# Designing a minibinder against citrate lyase holo-[acyl-carrier protein] synthase

The target is citrate lyase holo-[acyl-carrier protein] synthase from Negativicutes.

Target sequence: MDTLFSGIEITLQEVLKNKEARAALQRELLAQYKAPIISFTINMPGQVKLSPASRFLHKTGLERLKKSLEAAGLSIHAIQTVENNTGPEAFFSVAAEARLLKKIACQVEDEDEVGRLFDMDVLAMDGVPISRTTLKLPQRKCFICEQVAAVCARSRRHTSAELLAKIKQIIMAVQG

Starting binder: DMEIFIWLFAGDNEDNMEAGVYEIPRLFEKFSPEEKKLLKREYKIFKKRNEEKFVEQLKKYFN

Folding the sequences together gives this model.
């Protein structure tokens, strides 16, 4: 495997514990800042979630999301980052309506091929995620083909090797 | 199969999680007791967050 994707393979147990910890942190930040949260993770296939690739993608997404929120004139109360073997994570507490934040997050996700690797989830004040369906936005597309990502994944259309090769292409194109 | 589930269920991407949750019936017998316990805790979080589509899909296995 390319060193770009090298790292420690995680277990399902580690993923599930991380999801619980993320939910707890999200709840804490909602209470602390009394504002909606953008919860940002990297859509990395396979069991290695923390790698040079995911760190690069995360840094890129942080910069893009911050710039987009600032361009919209929105006040960011806090940005908190967490890095574990389960991957890089970020949490933006933003003084804005949650539906507006979801639209901005989706625009960043949909901007280009790099954005298709970002998972920018928005939680309203009640802790409920806002879906693309609720905003009547298109579902996410697969980053290899034109199929809806969920349909593509369920059909197992692409191998792990094909997915990682595409991600490498995306990273190399951005780096230039 | 477990690798794909770990990928799809790991993040907060709604479409990925939906695809991952769809795989749970087939994988259920392969989960360890510890993994089932943790999945049940995740199910409770879905309930608290009123994520009805995930609750409906999982209630047969974790209620």
């Amino acid at each position: 495997m390319d060193t770009l994707f090298s790292g420690i393979e995680i277990t399902l147990q580690e993923v599930l514990k991380n999801k619980e910890a993320r939910a707890a942190l999200q709840r804490e930040l909602l209470a602390q800042y009394k504002a909606p949260i953008i919860s940002f993770t990297i859509n990395m296939p396979g069991q290695v979630k923390l790698s040079p690739a995911s760190r690069f993608l995360h840094k890129t997404g942080l910069e893009r999301l911050k710039k987009s929120l600032e361009a919209a004139g929105l006040s960011i109360h806090a940005i908190q980052t967490v890095e574990n073997n389960t991957g890089p994570e970020a949490f933006f507490s933003v003084a804005a309506e949650a539906r507006l934040l979801k639209k901005i997050a989706c625009q960043v996700e949909d901007e280009d091929e790099v954005g298709r690797l970002f998972d920018m989830d928005v939680l309203a004040m009640d802790g409920v995620p806002i879906s693309r369906t609720t905003l009547k936005l298109p579902q996410r597309k697969c980053f290899i083909c034109e199929q809806v990502a969920a349909v593509c994944a369920r059909s197992r259309r692409h191998t792990s090797a094909e997915l990682l090769a595409k991600i490498k292409q995306i990273i190399m194109a951005v780096q230039g | 199969d477990m690798e794909i589930f770990i990928w799809l269920f790991a993040g907060d991407n709604e479409d990925n999680m939906e695809a991952g949750v769809y795989e749970i019936p087939r994988l259920f017998e392969k989960f360890s007791p510890e993994e089932k316990k943790l999945l049940k805790r995740e199910y409770k979080i879905f309930k608290k967050r009123n994520e009805e589509k995930f609750v409906e899909q999982l209630k047969k296995y974790f209620n």

All structures and binding outcomes here are computational predictions, not experimental measurements.

## Trial 1: D1G/I6L

Binder D1 forms a salt bridge with target R156, while I6, in helix 1, rests against target L12 and Q47. With D1G/I6L, the design is expected to be a much weaker binder than the start. It cannot be placed reliably on the target, so the loss of charge and the change in branching both remain suspects.

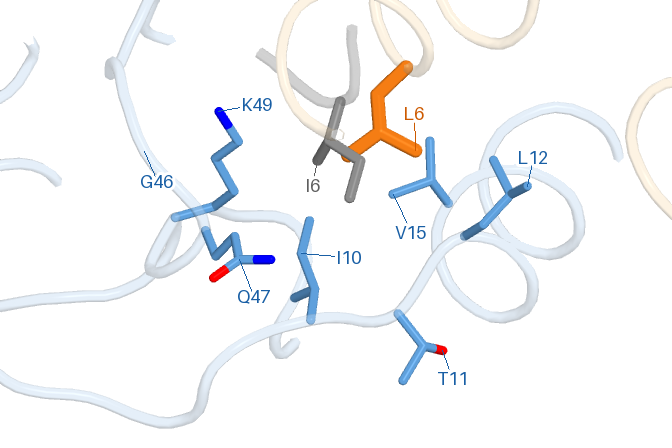
I6L near target I10, L12, V15 and Q47, with the old side chain gray, the new one orange and target residues blue. These views use one predicted model apiece and draw its polar contacts as dashes; the text follows the consensus of the predictions, so the two can differ.

## Trial 2: E14L/E23Y

Two helix 2 glutamates become larger or less polar: E14, which touches target S131, and E23, which pairs with target R156. The predicted effect is strongly negative. No dependable binding arrangement emerges to show why, and the start remains the running best.

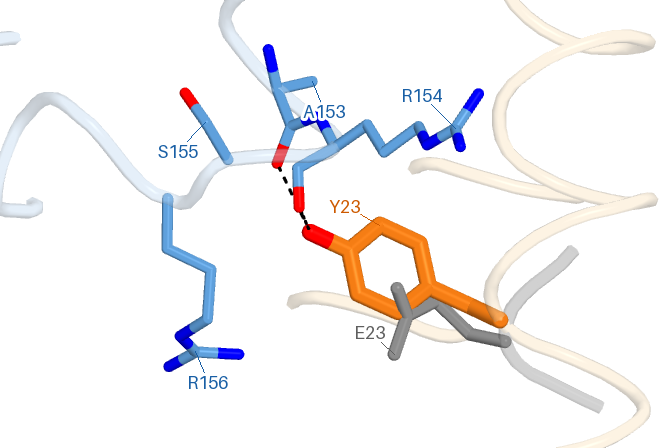
E23Y beside target A153, R154 and R156.

## Trial 3: E35N/L39V

In binder helix 3, E35 lies against target L12 and L39 against target L16. The variant is expected to be a far weaker binder. N35 reaches target L12 and Q13, but V39 only grazes L16. Valine is shorter than leucine and less comfortable in a helix, which may loosen this hydrophobic contact.

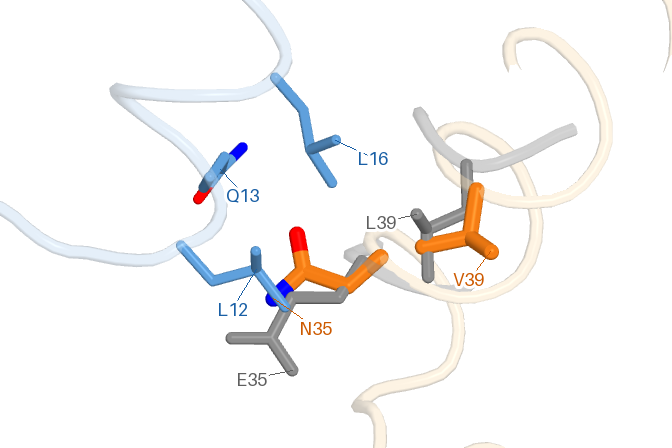
E35N/L39V with target L12, Q13 and L16.

## Trial 4: K48L/E51R

Binder K48, in helix 3, has no lasting contact with the target, and E51, in the following loop, leans on target P129. The predicted effect is positive, and K48L/E51R becomes the running best. R51 keeps the proline contact and adds a salt bridge to target D121, while L48 makes no regular contact. The charge reversal is the likelier cause, since it offers a partner to an aspartate that also lies close to binder D12.

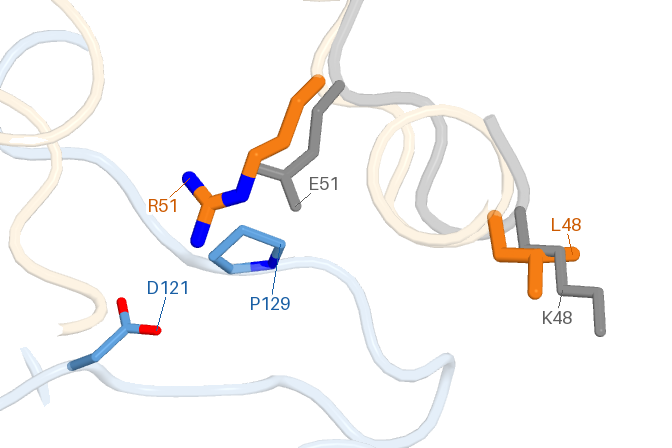
K48L/E51R with target D121 and P129.

## Trial 5: E3T/W7L/E34T/L39R

In binder helix 1, E3 touches target G46 and hydrogen-bonds to S160, while W7 hydrogen-bonds to target N43 and sits against M44, P45 and L163. In helix 3, E34 meets target Q13 and L39 meets L16. A much weaker binder is expected, with no trustworthy pose. Leucine has neither tryptophan's broad face nor its hydrogen-bond donor, but the other replacements could matter as much.

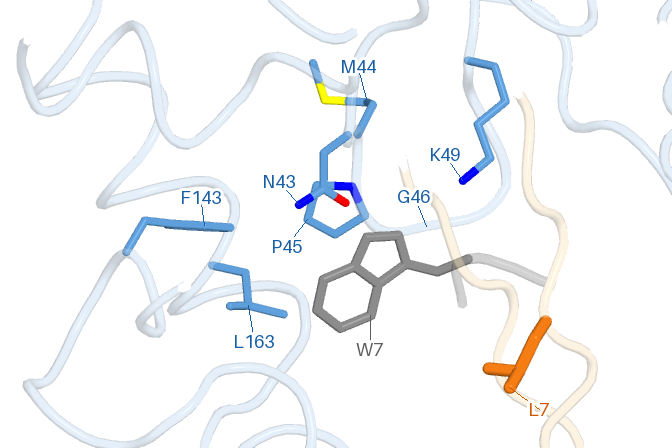
W7L, laid onto the earlier design's pose, among target N43, M44, P45 and L163.

## Trial 6: D1Y/D12S/E35N/N50M

Binder D12, in the loop after helix 1, forms salt bridges with target K19 and R22 and hydrogen-bonds to Q26. Binder D1 pairs with target R156, E35 touches target L12, and N50 touches target V128. Here the predicted effect is sharply negative, and the binder's position becomes uncertain. Removing both aspartates gives up their charge pairing, a plausible but unisolated cause.

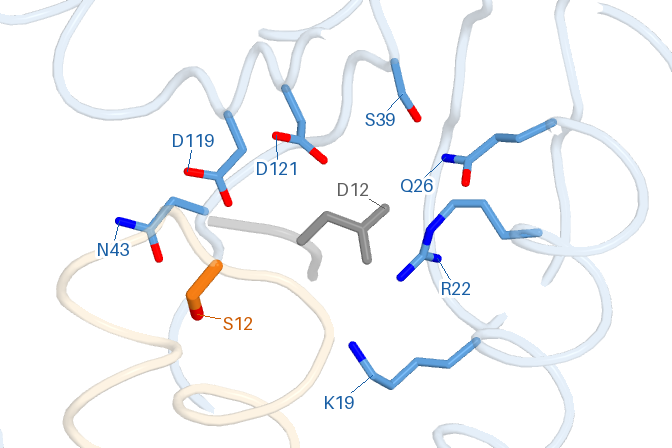
D12S, laid onto the earlier design's pose, near target K19, R22, Q26 and D121.

## Trial 7: R41W/E52K

Binder R41, in helix 3, forms a salt bridge with target E20, whereas E52, in helix 4, has no persistent target contact. This design is expected to be a weaker binder. W41 lies against target E20 and A23, and K52 finds no partner. Binder D12 and E42 also lose their salt bridges to target K19, so the cost may lie in the surrounding arrangement rather than in the ring itself.

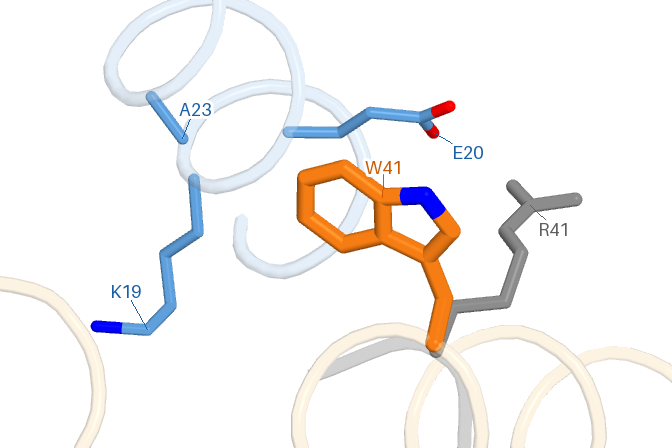
R41W beside target K19, E20 and A23.

## Trial 8: A19V/E42P

Binder A19, in helix 2, sits against target R154, and E42, in helix 3, forms a salt bridge with target K19. The predicted effect is heavily negative. There is no reliable complex to inspect, but proline lacks the backbone NH that a helix needs, and valine may crowd the alanine's site.

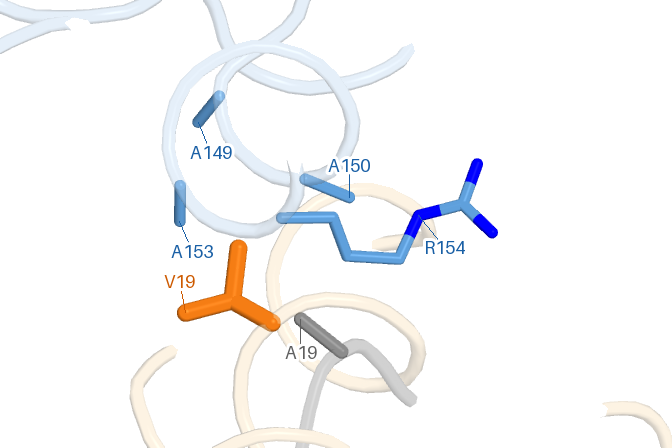
A19V, laid onto the earlier design's pose, near target A150, A153 and R154.

## Trial 9: E42L/N50K

Leucine replaces binder E42, the partner of target K19, and lysine replaces the loop residue N50, which touches target V128. The result is expected to be a stronger binder and takes over as the running best. L42 rests on target L16, while K50 keeps the V128 contact and hydrogen-bonds to the backbone of target D126. Hydrophobic contact and the lysine's longer reach may together outweigh the lost salt bridge.

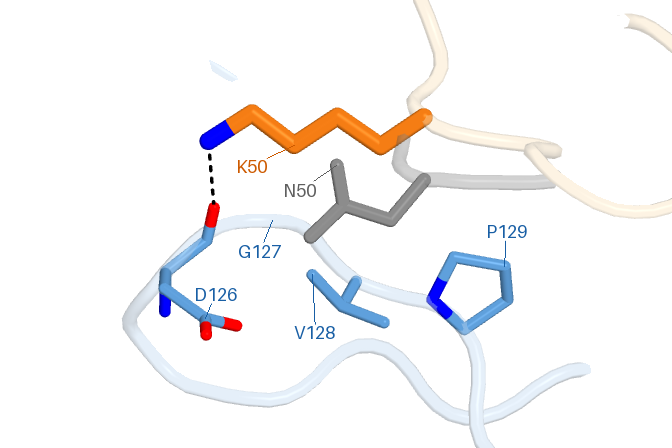
N50K beside target D126, G127, V128 and P129.

## Trial 10: D12R/Y22R

Binder D12 now pairs with target K19 and R22 and hydrogen-bonds to S39 and, through backbone, T41. Binder Y22, in helix 2, lies against target R154. The predicted effect of the two arginines is negative. R12 does find a salt bridge with target E89, but it also sits near target R22, and the binder's new R22 is next to target R154. Repulsion at either site could explain the decline.

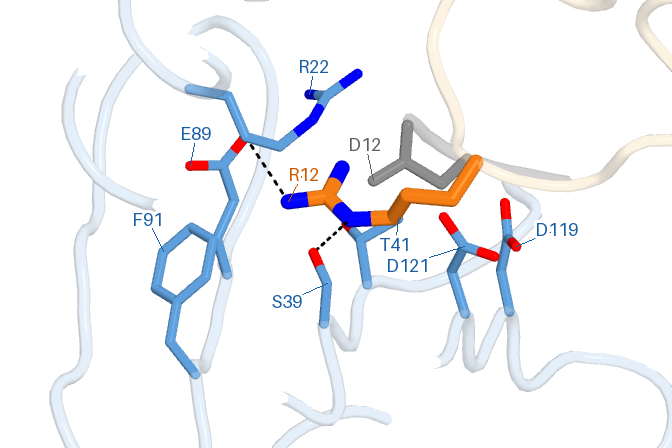
D12R among target R22, S39, T41, E89 and D121.

## Trial 11: A19L/E23D

In binder helix 2, A19 fits against target A150, A153 and R154, while E23 touches target R154 and pairs with R156. A weaker binder is expected. L19 no longer touches target A150, and D23 keeps the salt bridge but loses the R154 contact. A bulkier residue at 19 may hold the helix away, or aspartate may be too short to lie along the arginine.

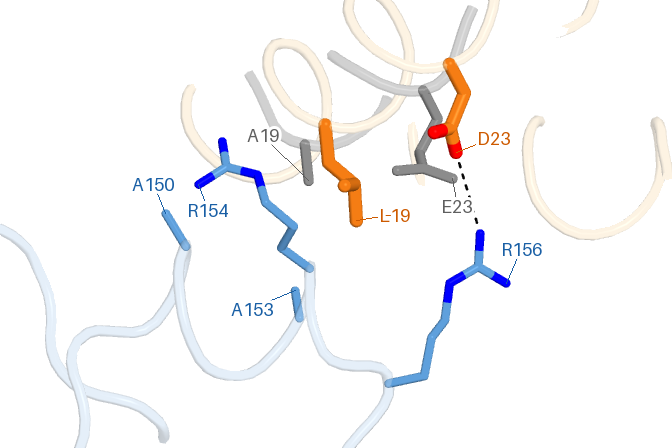
A19L/E23D with target A150, A153, R154 and R156.

## Trial 12: E3R/R41W

Binder E3 touches target Q47, and R41 lies on target L16 while pairing with E20. The predicted effect is about neutral, so the running best stays. R3 keeps the Q47 contact, and W41 spreads across target Q13, L16 and K17 and hydrogen-bonds to E20. This broader contact may repay the lost salt bridge, although opposing effects of the two replacements could also cancel.

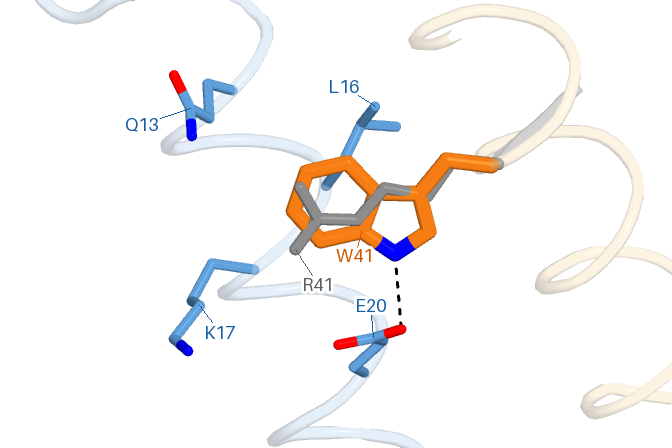
R41W against target Q13, L16, K17 and E20.

## Trial 13: F9W/D15R/Y22P/R26K

Binder F9, at the end of helix 1, makes a backbone hydrogen bond to target K19. In helix 2, D15 touches target A149 and A150, Y22 touches target R154, and R26 has no stable contact. The variant is expected to be a much weaker binder. It settles in a different position, with R15 pairing with target D119, W9 disengaged, and helix 1 losing contacts with target I10, T11 and L12. The relocated arginine or the proline within helix 2 may drive that movement.

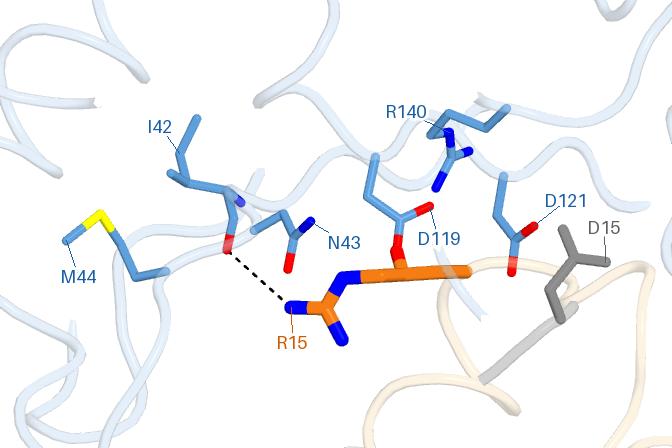
D15R, with the old binder laid onto the new pose, near target N43, D119, D121 and R140.

## Trial 14: N16K/E23Q/I45Y/K50L

Binder N16 hydrogen-bonds to target N43, and E23 engages target R154 and R156. Binder I45, in helix 3, rests on target L16, K19 and E20, and K50 holds the target's D126–V128 stretch. The predicted effect is very negative. K16 and Y45 keep their predecessors' partners, but Q23 only brushes the arginines and L50 lets go of the target. Those losses are the most visible explanation.

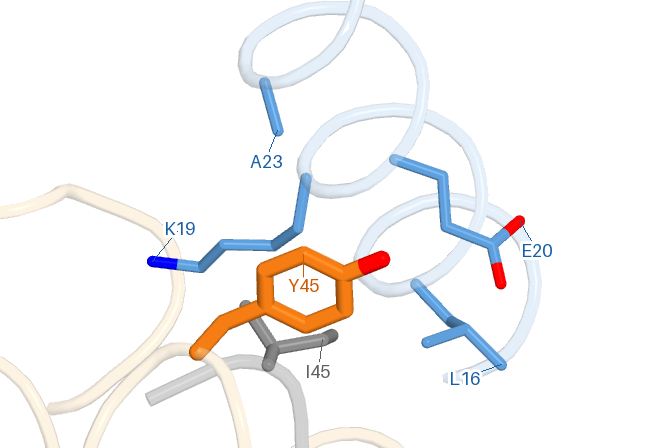
I45Y against target L16, K19, E20 and A23.

## Trial 15: E23N/R51S

Binder E23 pairs with target R156 and touches R154, while binder R51 pairs with target D121 and touches P129. With shorter, neutral residues at both positions, the design is expected to be a weaker binder. N23 hydrogen-bonds to the backbone of target R154, and S51 scarcely reaches P129. Both salt bridges disappear, apparently without enough side-chain contact to compensate.

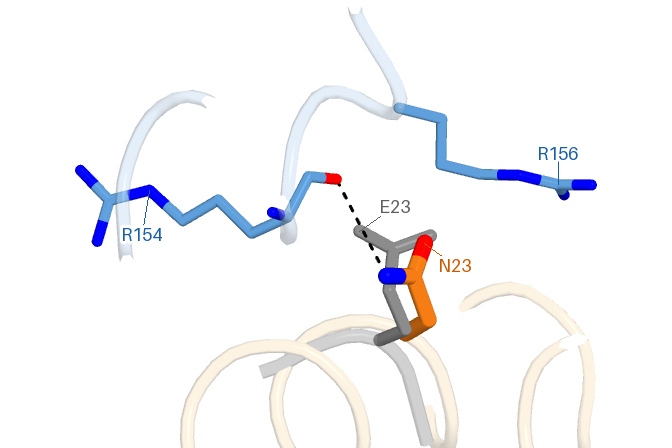
E23N beside target R154 and R156.

## Trial 16: F5R/D12E/E14Y/E18V

Binder F5, in helix 1, lies on target L12, and D12 ties into target K19, R22, S39 and T41. In helix 2, E14 touches target S131 and E18 touches target A150. The predicted effect is strongly negative. R5 still meets target L12, but Y14 and V18 lose contact, E12 only skims the surface, and binder W7 loses its hydrogen bond to target N43. Since glutamate preserves the charge, position 12 may depend on aspartate's length too.

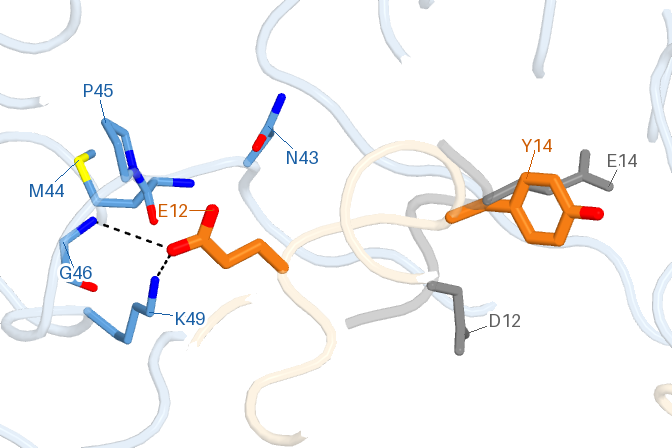
D12E/E14Y, with the old binder laid onto the new pose, near target N43, M44, P45 and K49.

## Trial 17: F5Y/L8W

Both replacements are in binder helix 1, where F5 rests on target L12 and L8 lightly contacts target A153. A far weaker binder is expected. Y5 now hydrogen-bonds to target R156, W8 lies against A153, R154 and R156, and binder W7 picks up the target I10 and T11 contacts that I6 loses. The larger side chains seem to reseat the helix less favorably, despite the new contacts.

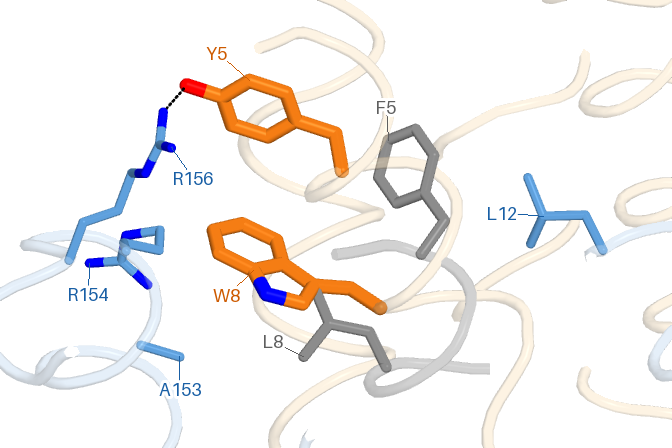
F5Y/L8W with target L12, A153, R154 and R156.

## Trial 18: N13S/E23L/R41W/R49E

Binder N13, in the first loop, hydrogen-bonds to target D119, and E23 engages target R154 and R156. In helix 3, R41 meets target L16 and E20, while R49 touches target A23 and hydrogen-bonds to Q26, close to the positive K19 and R22. The predicted effect is positive, making this the running best.

E49 forms a salt bridge with target K19, and W41 again covers target Q13, L16 and K17 and hydrogen-bonds to E20. S13 still touches target D119, and L23 lies along target R154, so the R156 salt bridge is dispensable in this combination. Turning repulsion into attraction at 49 is an appealing explanation, especially as R41W has brought no gain in other pairings, but it is not isolated.

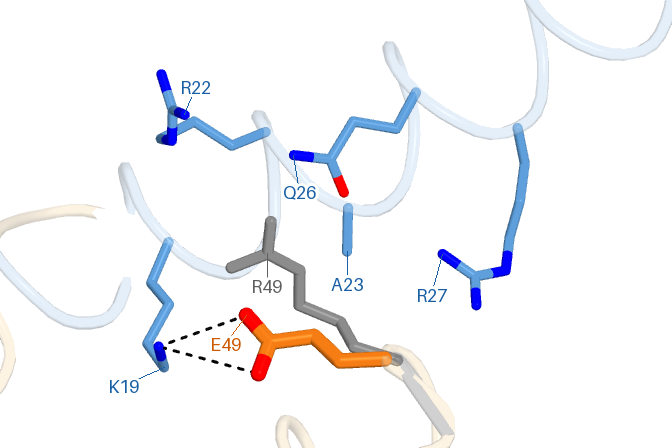
R49E among target K19, R22, A23 and Q26.

## Trial 19: L23Y/E49W

Aromatic residues replace binder L23, which lies on target R154, and E49, which pairs with target K19. This variant is expected to be a much weaker binder. Y23 touches target R154 and R156 and hydrogen-bonds to the R154 backbone, while W49 rests on target K19 and A23. The salt bridge is gone, and binder W7 and D12 lose contacts, suggesting that the rings cost charge complementarity and disturb the fit.

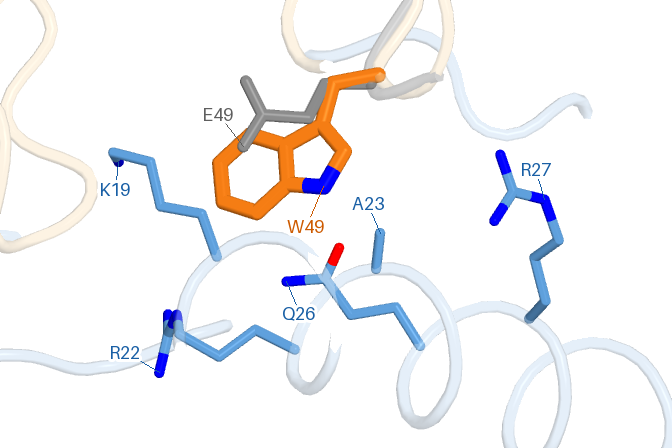
E49W near target K19, R22, A23 and Q26.

## What the predictions favor

The best design overall comes from trial 18 and is expected to be a much stronger binder than the start, with a confidently modelled interface. It carries N13S/E23L/R41W/E42L/K48L/R49E/N50K/E51R.

Final binder: DMEIFIWLFAGDSEDNMEAGVYLIPRLFEKFSPEEKKLLKWLYKIFKLEKREKFVEQLKKYFN

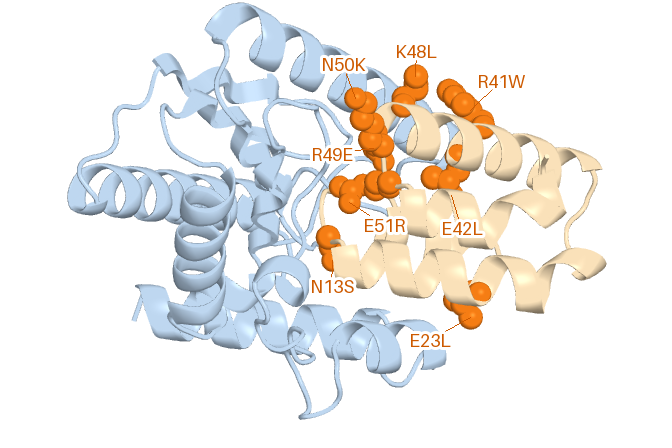
The final complex, with the target pale blue, the binder pale orange and side chains that differ from the start as orange spheres.

Because the replacements come in groups, the preferences at single positions are inferences. The predictions favor hydrophobic coverage of the target helix running from L12 to E20, supplied by binder F5 and I6 in helix 1 and L38, W41, L42 and I45 in helix 3. Binder W7 provides a broad ring against target P45 and L163 and a hydrogen bond to N43, which binder N16 also engages.

They also favor charges matched to their surroundings: a short acid at binder 12 for target R22 and S39, an acid at 49 for target K19, lysine at 50 for the target D126 backbone, and arginine at 51 for target D121. Along target A150 to R154, binder 19 does best as a small alanine, and 23 accepts leucine or glutamate.

The predictions disfavor designs with proline inside a helix, added positive charge beside the target's arginines, replacements of binder D12 or W7, or bulkier rings at binder 8, 23 and 49. Extra contacts tend not to help when they displace those that already seat the binder.